The site on this nitroreductase from Actinomycetes is a largely helical surface where aliphatic and aromatic side chains lie among polar and charged groups. A binder must cover the nonpolar patches without stranding those groups away from water or a partner. All structures and outcomes here come from a structural model, so the effects are plausible predictions that no experiment has checked.

Target sequence: MGILTPVAIKIGSQAWMPKLLPQVTWTDSHLQQLTRGRLSLLDIAGLPNLMLTVVGRKSGIPRSTPLLCVPWRGGWLIAGSHFGAPKAPVWTHNLRAADTVEVAYRRRQYTCTWRELTDAEKDKAWAHMLTVWPNYAKYTEWTDRVIPVFLLNPM

The starting minibinder, which has 65 residues in two helices joined by a loop, is the first working design: SELEELYNLMQEYAEAMFKLAKKVSKLMDTGSEEYDETFDELRSLAREYIAIFEEAMEVYFELNQ

Every mutation is in the binder, and each design is built on and compared with the working design, the best so far.

## Design 1

Y7S ranks about level with the start and is not kept. The first-helix tyrosine lies against target W16, K19 and Q23, whereas serine reaches only W16. The ring's wider coverage appears dispensable here.

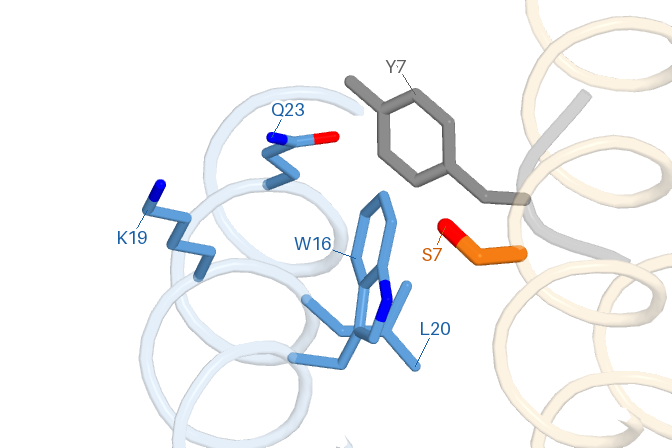
Y7S near target W16, K19, L20 and Q23, with the old side chain gray, the new one orange and target residues blue. Throughout, dashed lines are the polar contacts of just the one model drawn; the text goes by what most predictions agree on, which may be fewer bonds.

## Design 2

S25G makes no appreciable predicted difference, so serine stays. It only grazes target L34, and glycine, which brushes L34 and R36, gives up little.

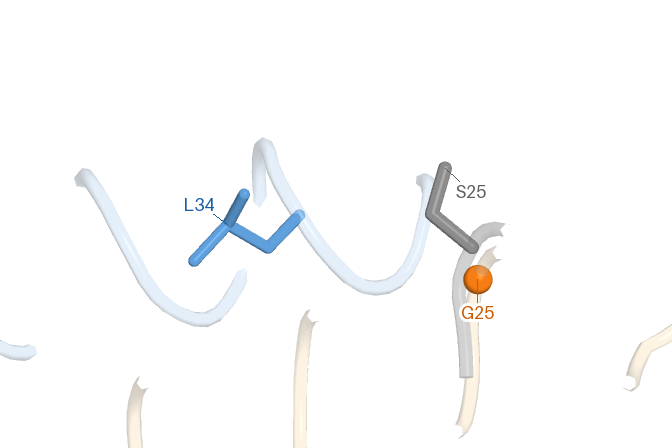
S25G beside target L34.

## Design 3

Q11P scores on a par with the working design and is set aside. Proline, though usually disruptive in a helix, sits against target Q23, which glutamine scarcely reaches. Binder Y49 meanwhile loses its hydrogen bond to Q23, so the changes may offset each other.

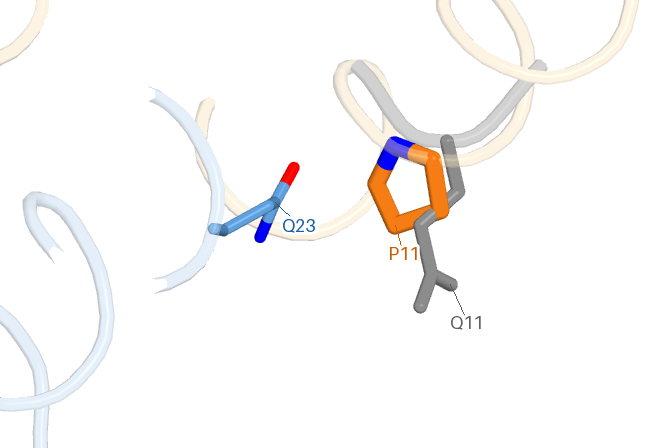
Q11P beside target Q23.

## Design 4

F53H outperforms the start in silico and becomes the working design. In the second helix, phenylalanine contacts target V24, while histidine also meets L20 and F83. Elsewhere, binder S25 gains hydrogen bonds to target R36 and the L34 backbone, and binder M28 leaves T35 and R36. The smaller, more polar ring may let the whole binder seat differently, although it has no hydrogen bond of its own to the target.

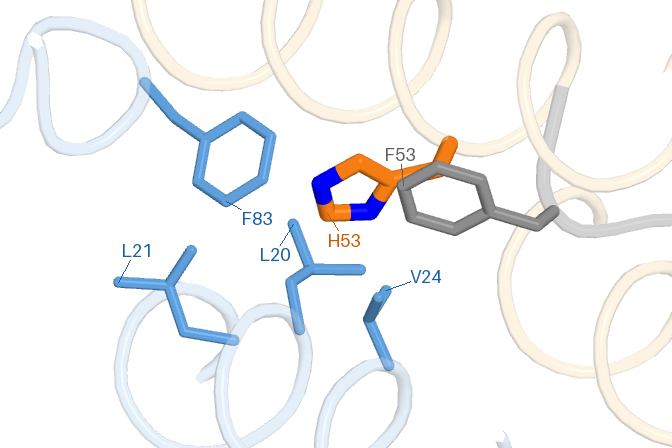
F53H among target L20, L21, V24 and F83.

## Design 5

F18I, K26E and E54M together yield a predicted gain, and all are carried forward. In the first helix, I18 retains target W26, H30 and L34 but releases T27 and L31. Position 26 has no steady target contact either way.

In the second helix, M54 gives up glutamate's hydrogen bonds to target N135 and Y139, remains against both and W133, and adds W142. A flexible, nonpolar side chain plausibly suits this aromatic patch, but no mutation can be credited separately.

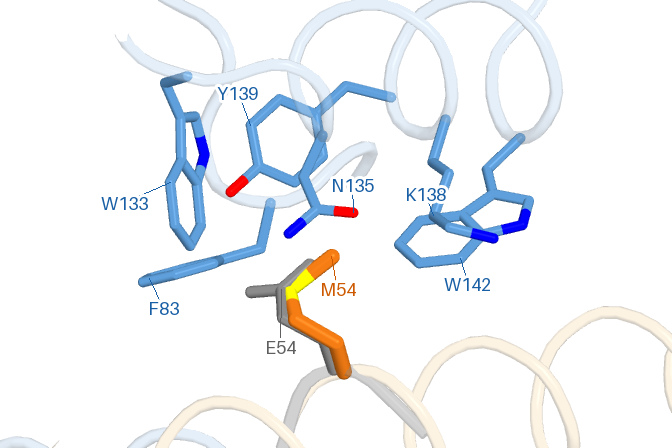
E54M with target F83, W133, N135, K138, Y139 and W142.

## Design 6

Combining A46T, H53F and F61H produces a large predicted loss, and the working design stands. In the second helix, T46 adds target L41 to alanine's contacts with I44 and A45, while binder R43 loses its hydrogen bond to the target D43 backbone. F53 keeps target V24 and F83 and adds L20 and L21, so reaching F83 is not unique to histidine. H61 holds target W142 but loses M17 and G84. Any of these changes could contribute.

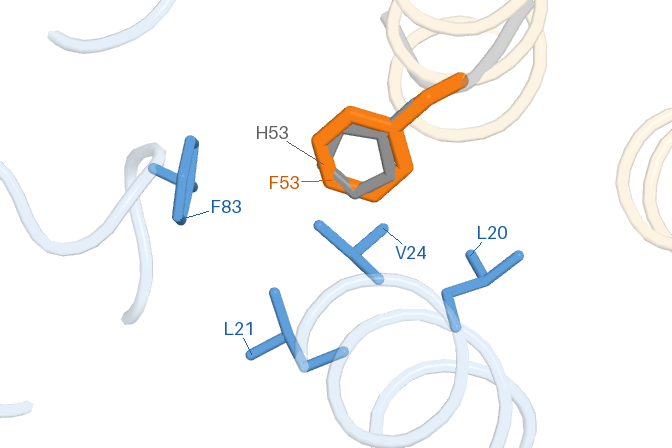
H53F among target L20, L21, V24 and F83.

## Design 7

E58L ranks far lower and is dropped. Both residues touch target W142 from the second helix, but only glutamate forms a salt bridge with target K138. Losing that charge pair is a likely cause, although the bridge between binder D29 and target R38 also disappears.

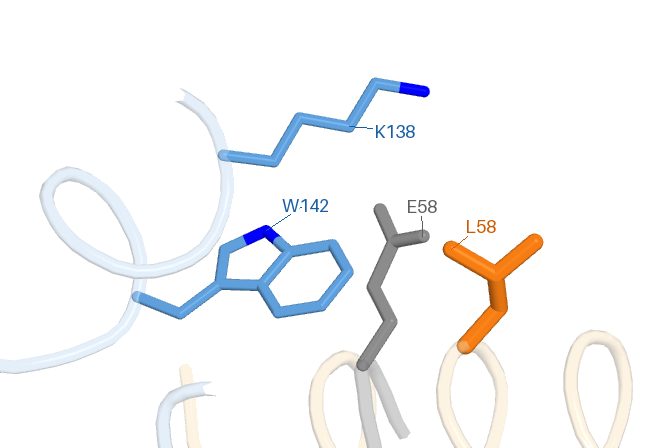
E58L beside target K138 and W142.

## Design 8

L3E underperforms badly in silico and is discarded. Leucine, near the binder's N-terminus, rests on target W16. With glutamate, the model cannot place the binder reliably, so there are no new contacts to compare. A charged side chain may be a poor cover for the indole ring.

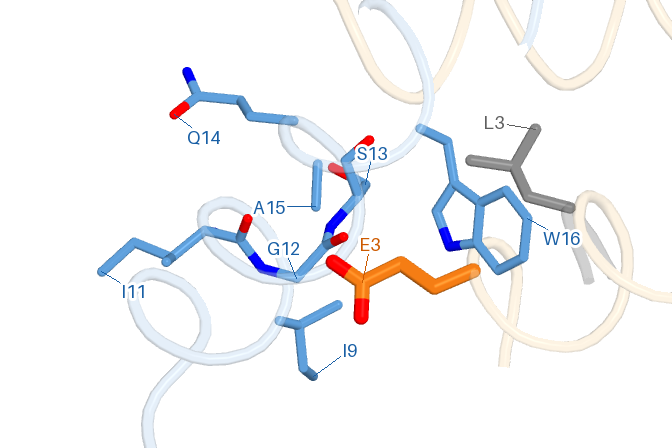
L3E overlaid on the earlier design's pose, near target I9, I11, G12, S13, Q14, A15 and W16.

## Design 9

M28L leaves the ranking essentially unchanged, and methionine is retained. This loop residue contacts target R38 and L39, while leucine keeps only R38. Its contact with L39 seems to matter little.

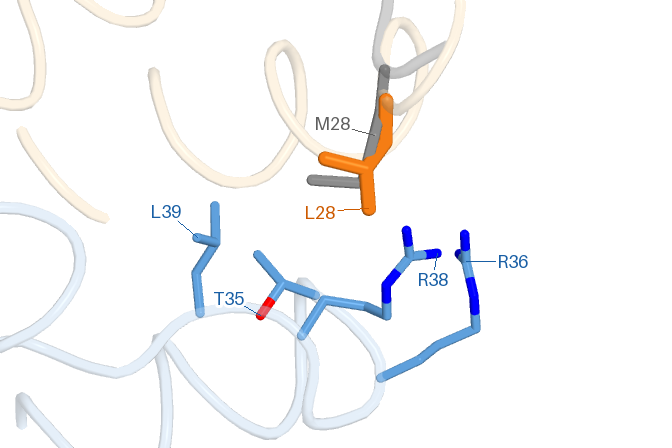
M28L near target T35, R36, R38 and L39.

## Design 10

K22N is not expected to alter affinity much and is not adopted. Both first-helix side chains lie against target L34, a contact that apparently needs neither lysine's length nor its charge.

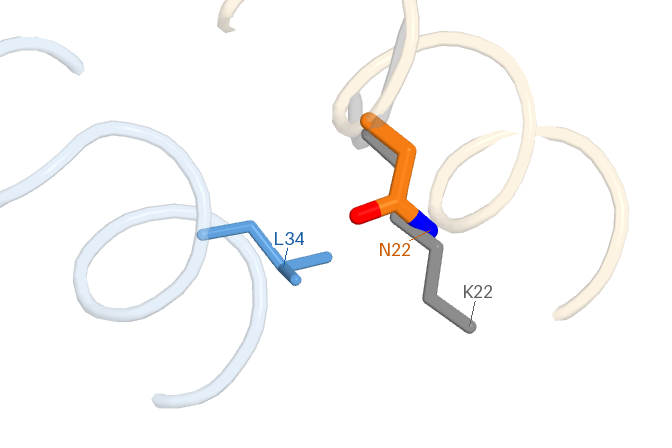
K22N beside target L34.

## Design 11

A46Y scores far below the working design, so alanine stays. Tyrosine keeps target I44 and A45 and adds L41. In the other helix, however, binder A21 loses target L34, and the hydrogen bonds from binder S25 to L34 and binder Y7 to target Q23 vanish. The bulky ring may push the binder out of register at a spot of close approach.

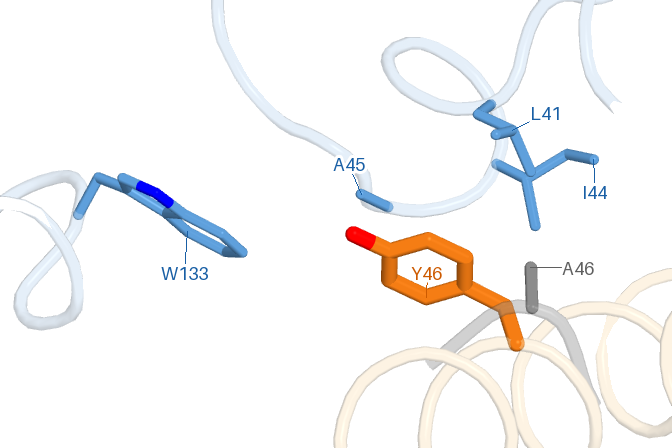
A46Y among target L41, I44, A45 and W133.

## Design 12

D29E ranks alongside the working design and is not kept. The loop aspartate forms a salt bridge with target R38, whereas the longer glutamate finds no steady partner. This bridge appears to contribute little.

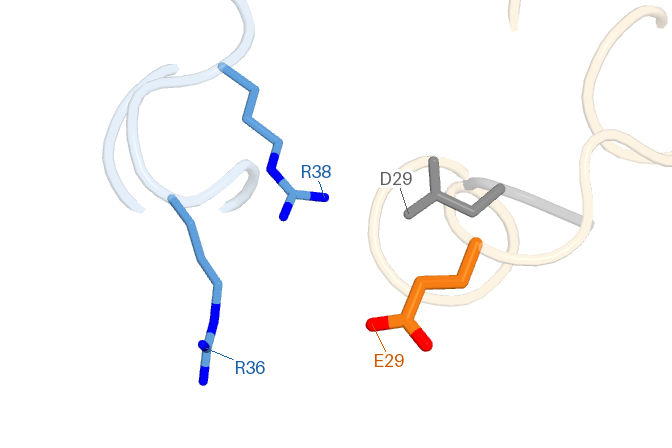
D29E near target R36 and R38.

## Design 13

I18F, K19P and F61H are jointly about neutral in silico, and none is carried forward. F18 regains target T27 and L31, while binder position 19 makes no steady contact before or after. H61 loses target M17 but keeps G84 and W142 and forms a hydrogen bond to the F83 backbone. Histidine can thus be accommodated in this combination, which suggests that F61H alone may not explain design 6.

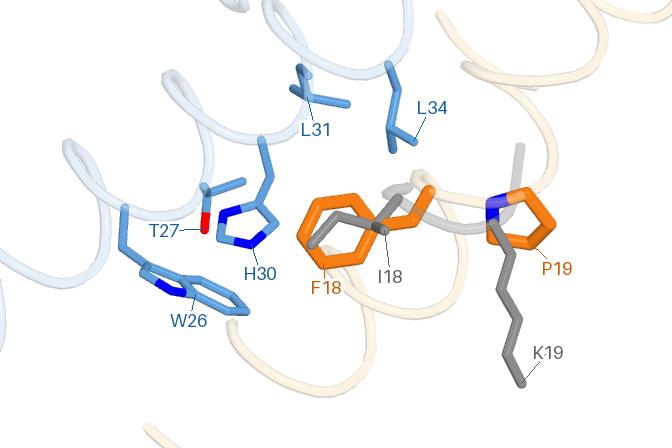
I18F and K19P, with target W26, T27, H30, L31 and L34.

## Design 14

D29N brings neither a clear predicted gain nor a loss, and aspartate remains. The neutral amide loses the salt bridge to target R38 and makes no lasting replacement contact. As with D29E, the pairing looks optional.

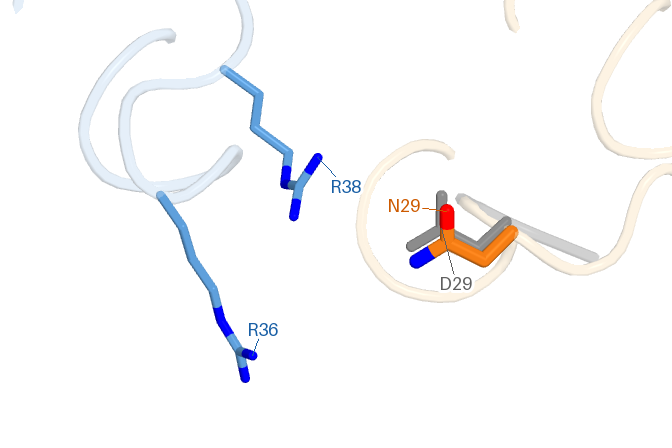
D29N near target R36 and R38.

## Design 15

The set R47H, A56I and F61I is expected to reduce affinity and is not taken up. In the second helix, H47 preserves arginine's contact and backbone hydrogen bond with target A45, and I56 still meets target L20. I61 retains target W142 but loses M17 and G84, perhaps because a branched side chain cannot span them as a ring does. Binder Y7 and Y49 also lose backbone hydrogen bonds involving target Q23, so the cause is unresolved.

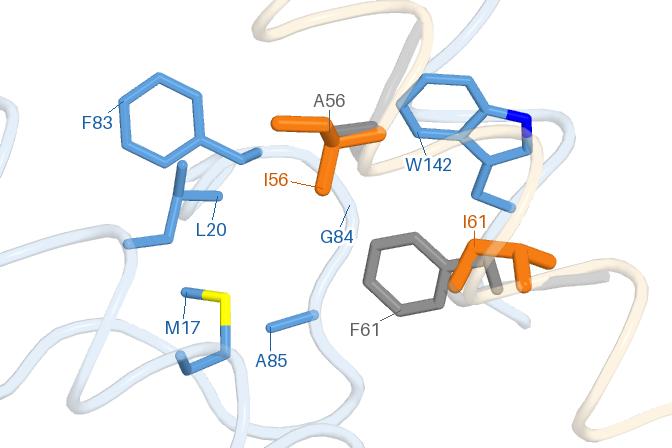
F61I and A56I, with target M17, L20, F83, G84, A85 and W142.

## Design 16

With L3W, I18W and Y49S, the binder ranks much lower, and the working design is unchanged. No dependable binding arrangement emerges. The mutations add bulk where L3 meets target W16 and where I18 meets target W26, H30 and L34. They also remove the second-helix tyrosine that hydrogen-bonds to target Q23 and T27 and covers V24 and L41. Crowding and lost contacts are both possible explanations.

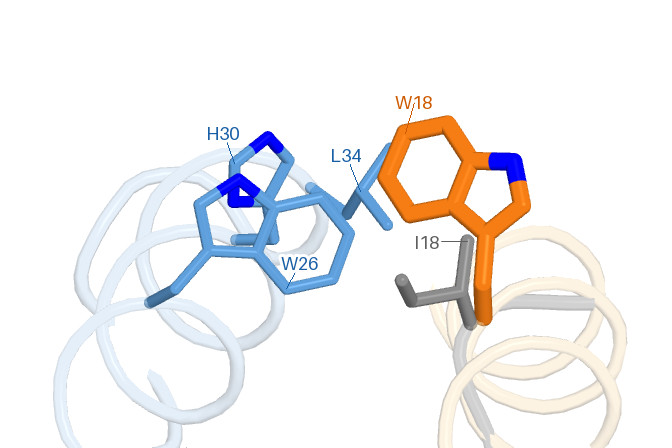
I18W overlaid on the earlier design's pose, near target W26, H30 and L34.

## Design 17

Y49F, E58M and L63V give a large predicted loss and are discarded. F49 still covers target V24, T27 and L41 but lacks the hydroxyl for hydrogen bonds to Q23 and T27. M58 lies against target K138, Y139 and W142 without a salt bridge. V63 loses leucine's faint contact with target S13. The result agrees with E58L in suggesting that nonpolar contact cannot replace the charge pair, though the missing hydroxyl may also matter.

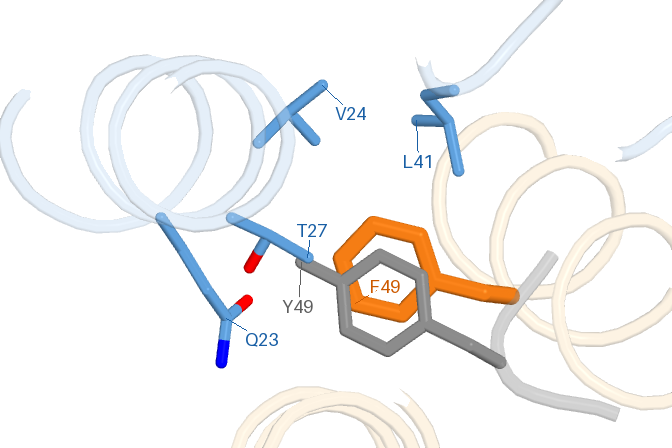
Y49F among target Q23, V24, T27 and L41.

## Design 18

L63Q scores about the same as the working design and is left out. Near the binder's C-terminus, both residues merely skim target S13, so polarity here probably has little bearing on the interface.

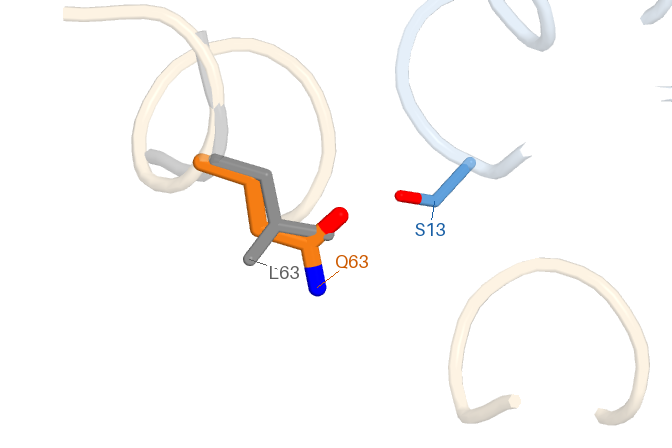
L63Q beside target S13.

## Design 19

A56L, M57R and Y60V together underperform by a wide margin in silico and are not retained. In the second helix, L56 keeps target L20. R57 holds target L20 and W142 and gains a hydrogen bond to the F83 backbone, but loses M17 and L21. V60 keeps target M17 and adds L20 while giving up S13 and Q14. Placing a charge in a nonpolar patch and removing a broad ring could each be costly.

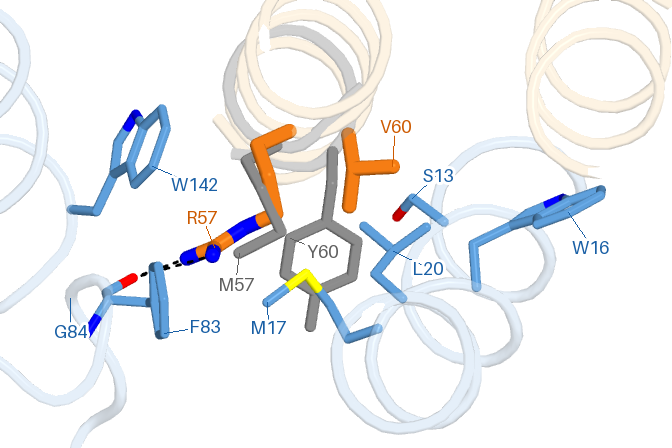
M57R and Y60V, with target S13, W16, M17, L20, F83, G84 and W142.

## What the target asks of a binder

The best design overall is design 5, which carries F18I, K26E, F53H and E54M and ranks far above the start, with a confidently modelled interface.

Final sequence: SELEELYNLMQEYAEAMIKLAKKVSELMDTGSEEYDETFDELRSLAREYIAIHMEAMEVYFELNQ

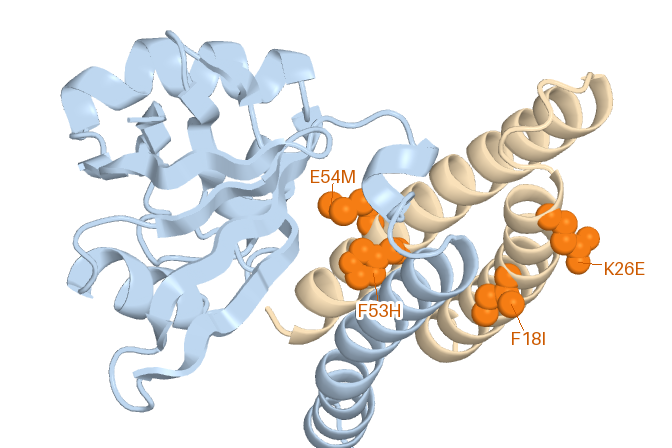
The final complex, with the target pale blue, the binder pale orange and side chains that differ from the start as orange spheres.

Single mutations give the clearest guidance. The predictions favor nonpolar leucine at binder position 3 against target W16, small alanine at 46 against target I44 and A45, histidine over phenylalanine at 53 beside target V24 and F83, and acidic glutamate at 58 opposite target K138.

Combined mutations give weaker support for a hydrogen-bonding tyrosine at binder position 49 by target Q23 and T27, methionines at 54 and 57 on the nonpolar surface around target W142, and rings at 60 and 61 near target M17. Isoleucine or phenylalanine appears to serve at binder position 18. Binder positions 7, 11, 22, 25, 28, 29 and 63 tolerate the single substitutions tried, with 7, 11 and 25 tested alone only in the starting design.

The predictions disfavor a negative charge at binder position 3, a bulky ring at 46 and a nonpolar residue at 58. They also caution against trading polar partners for extra nonpolar contact without regard to location, since the salt bridge to target R38 appears expendable while the one to K138 appears worth keeping.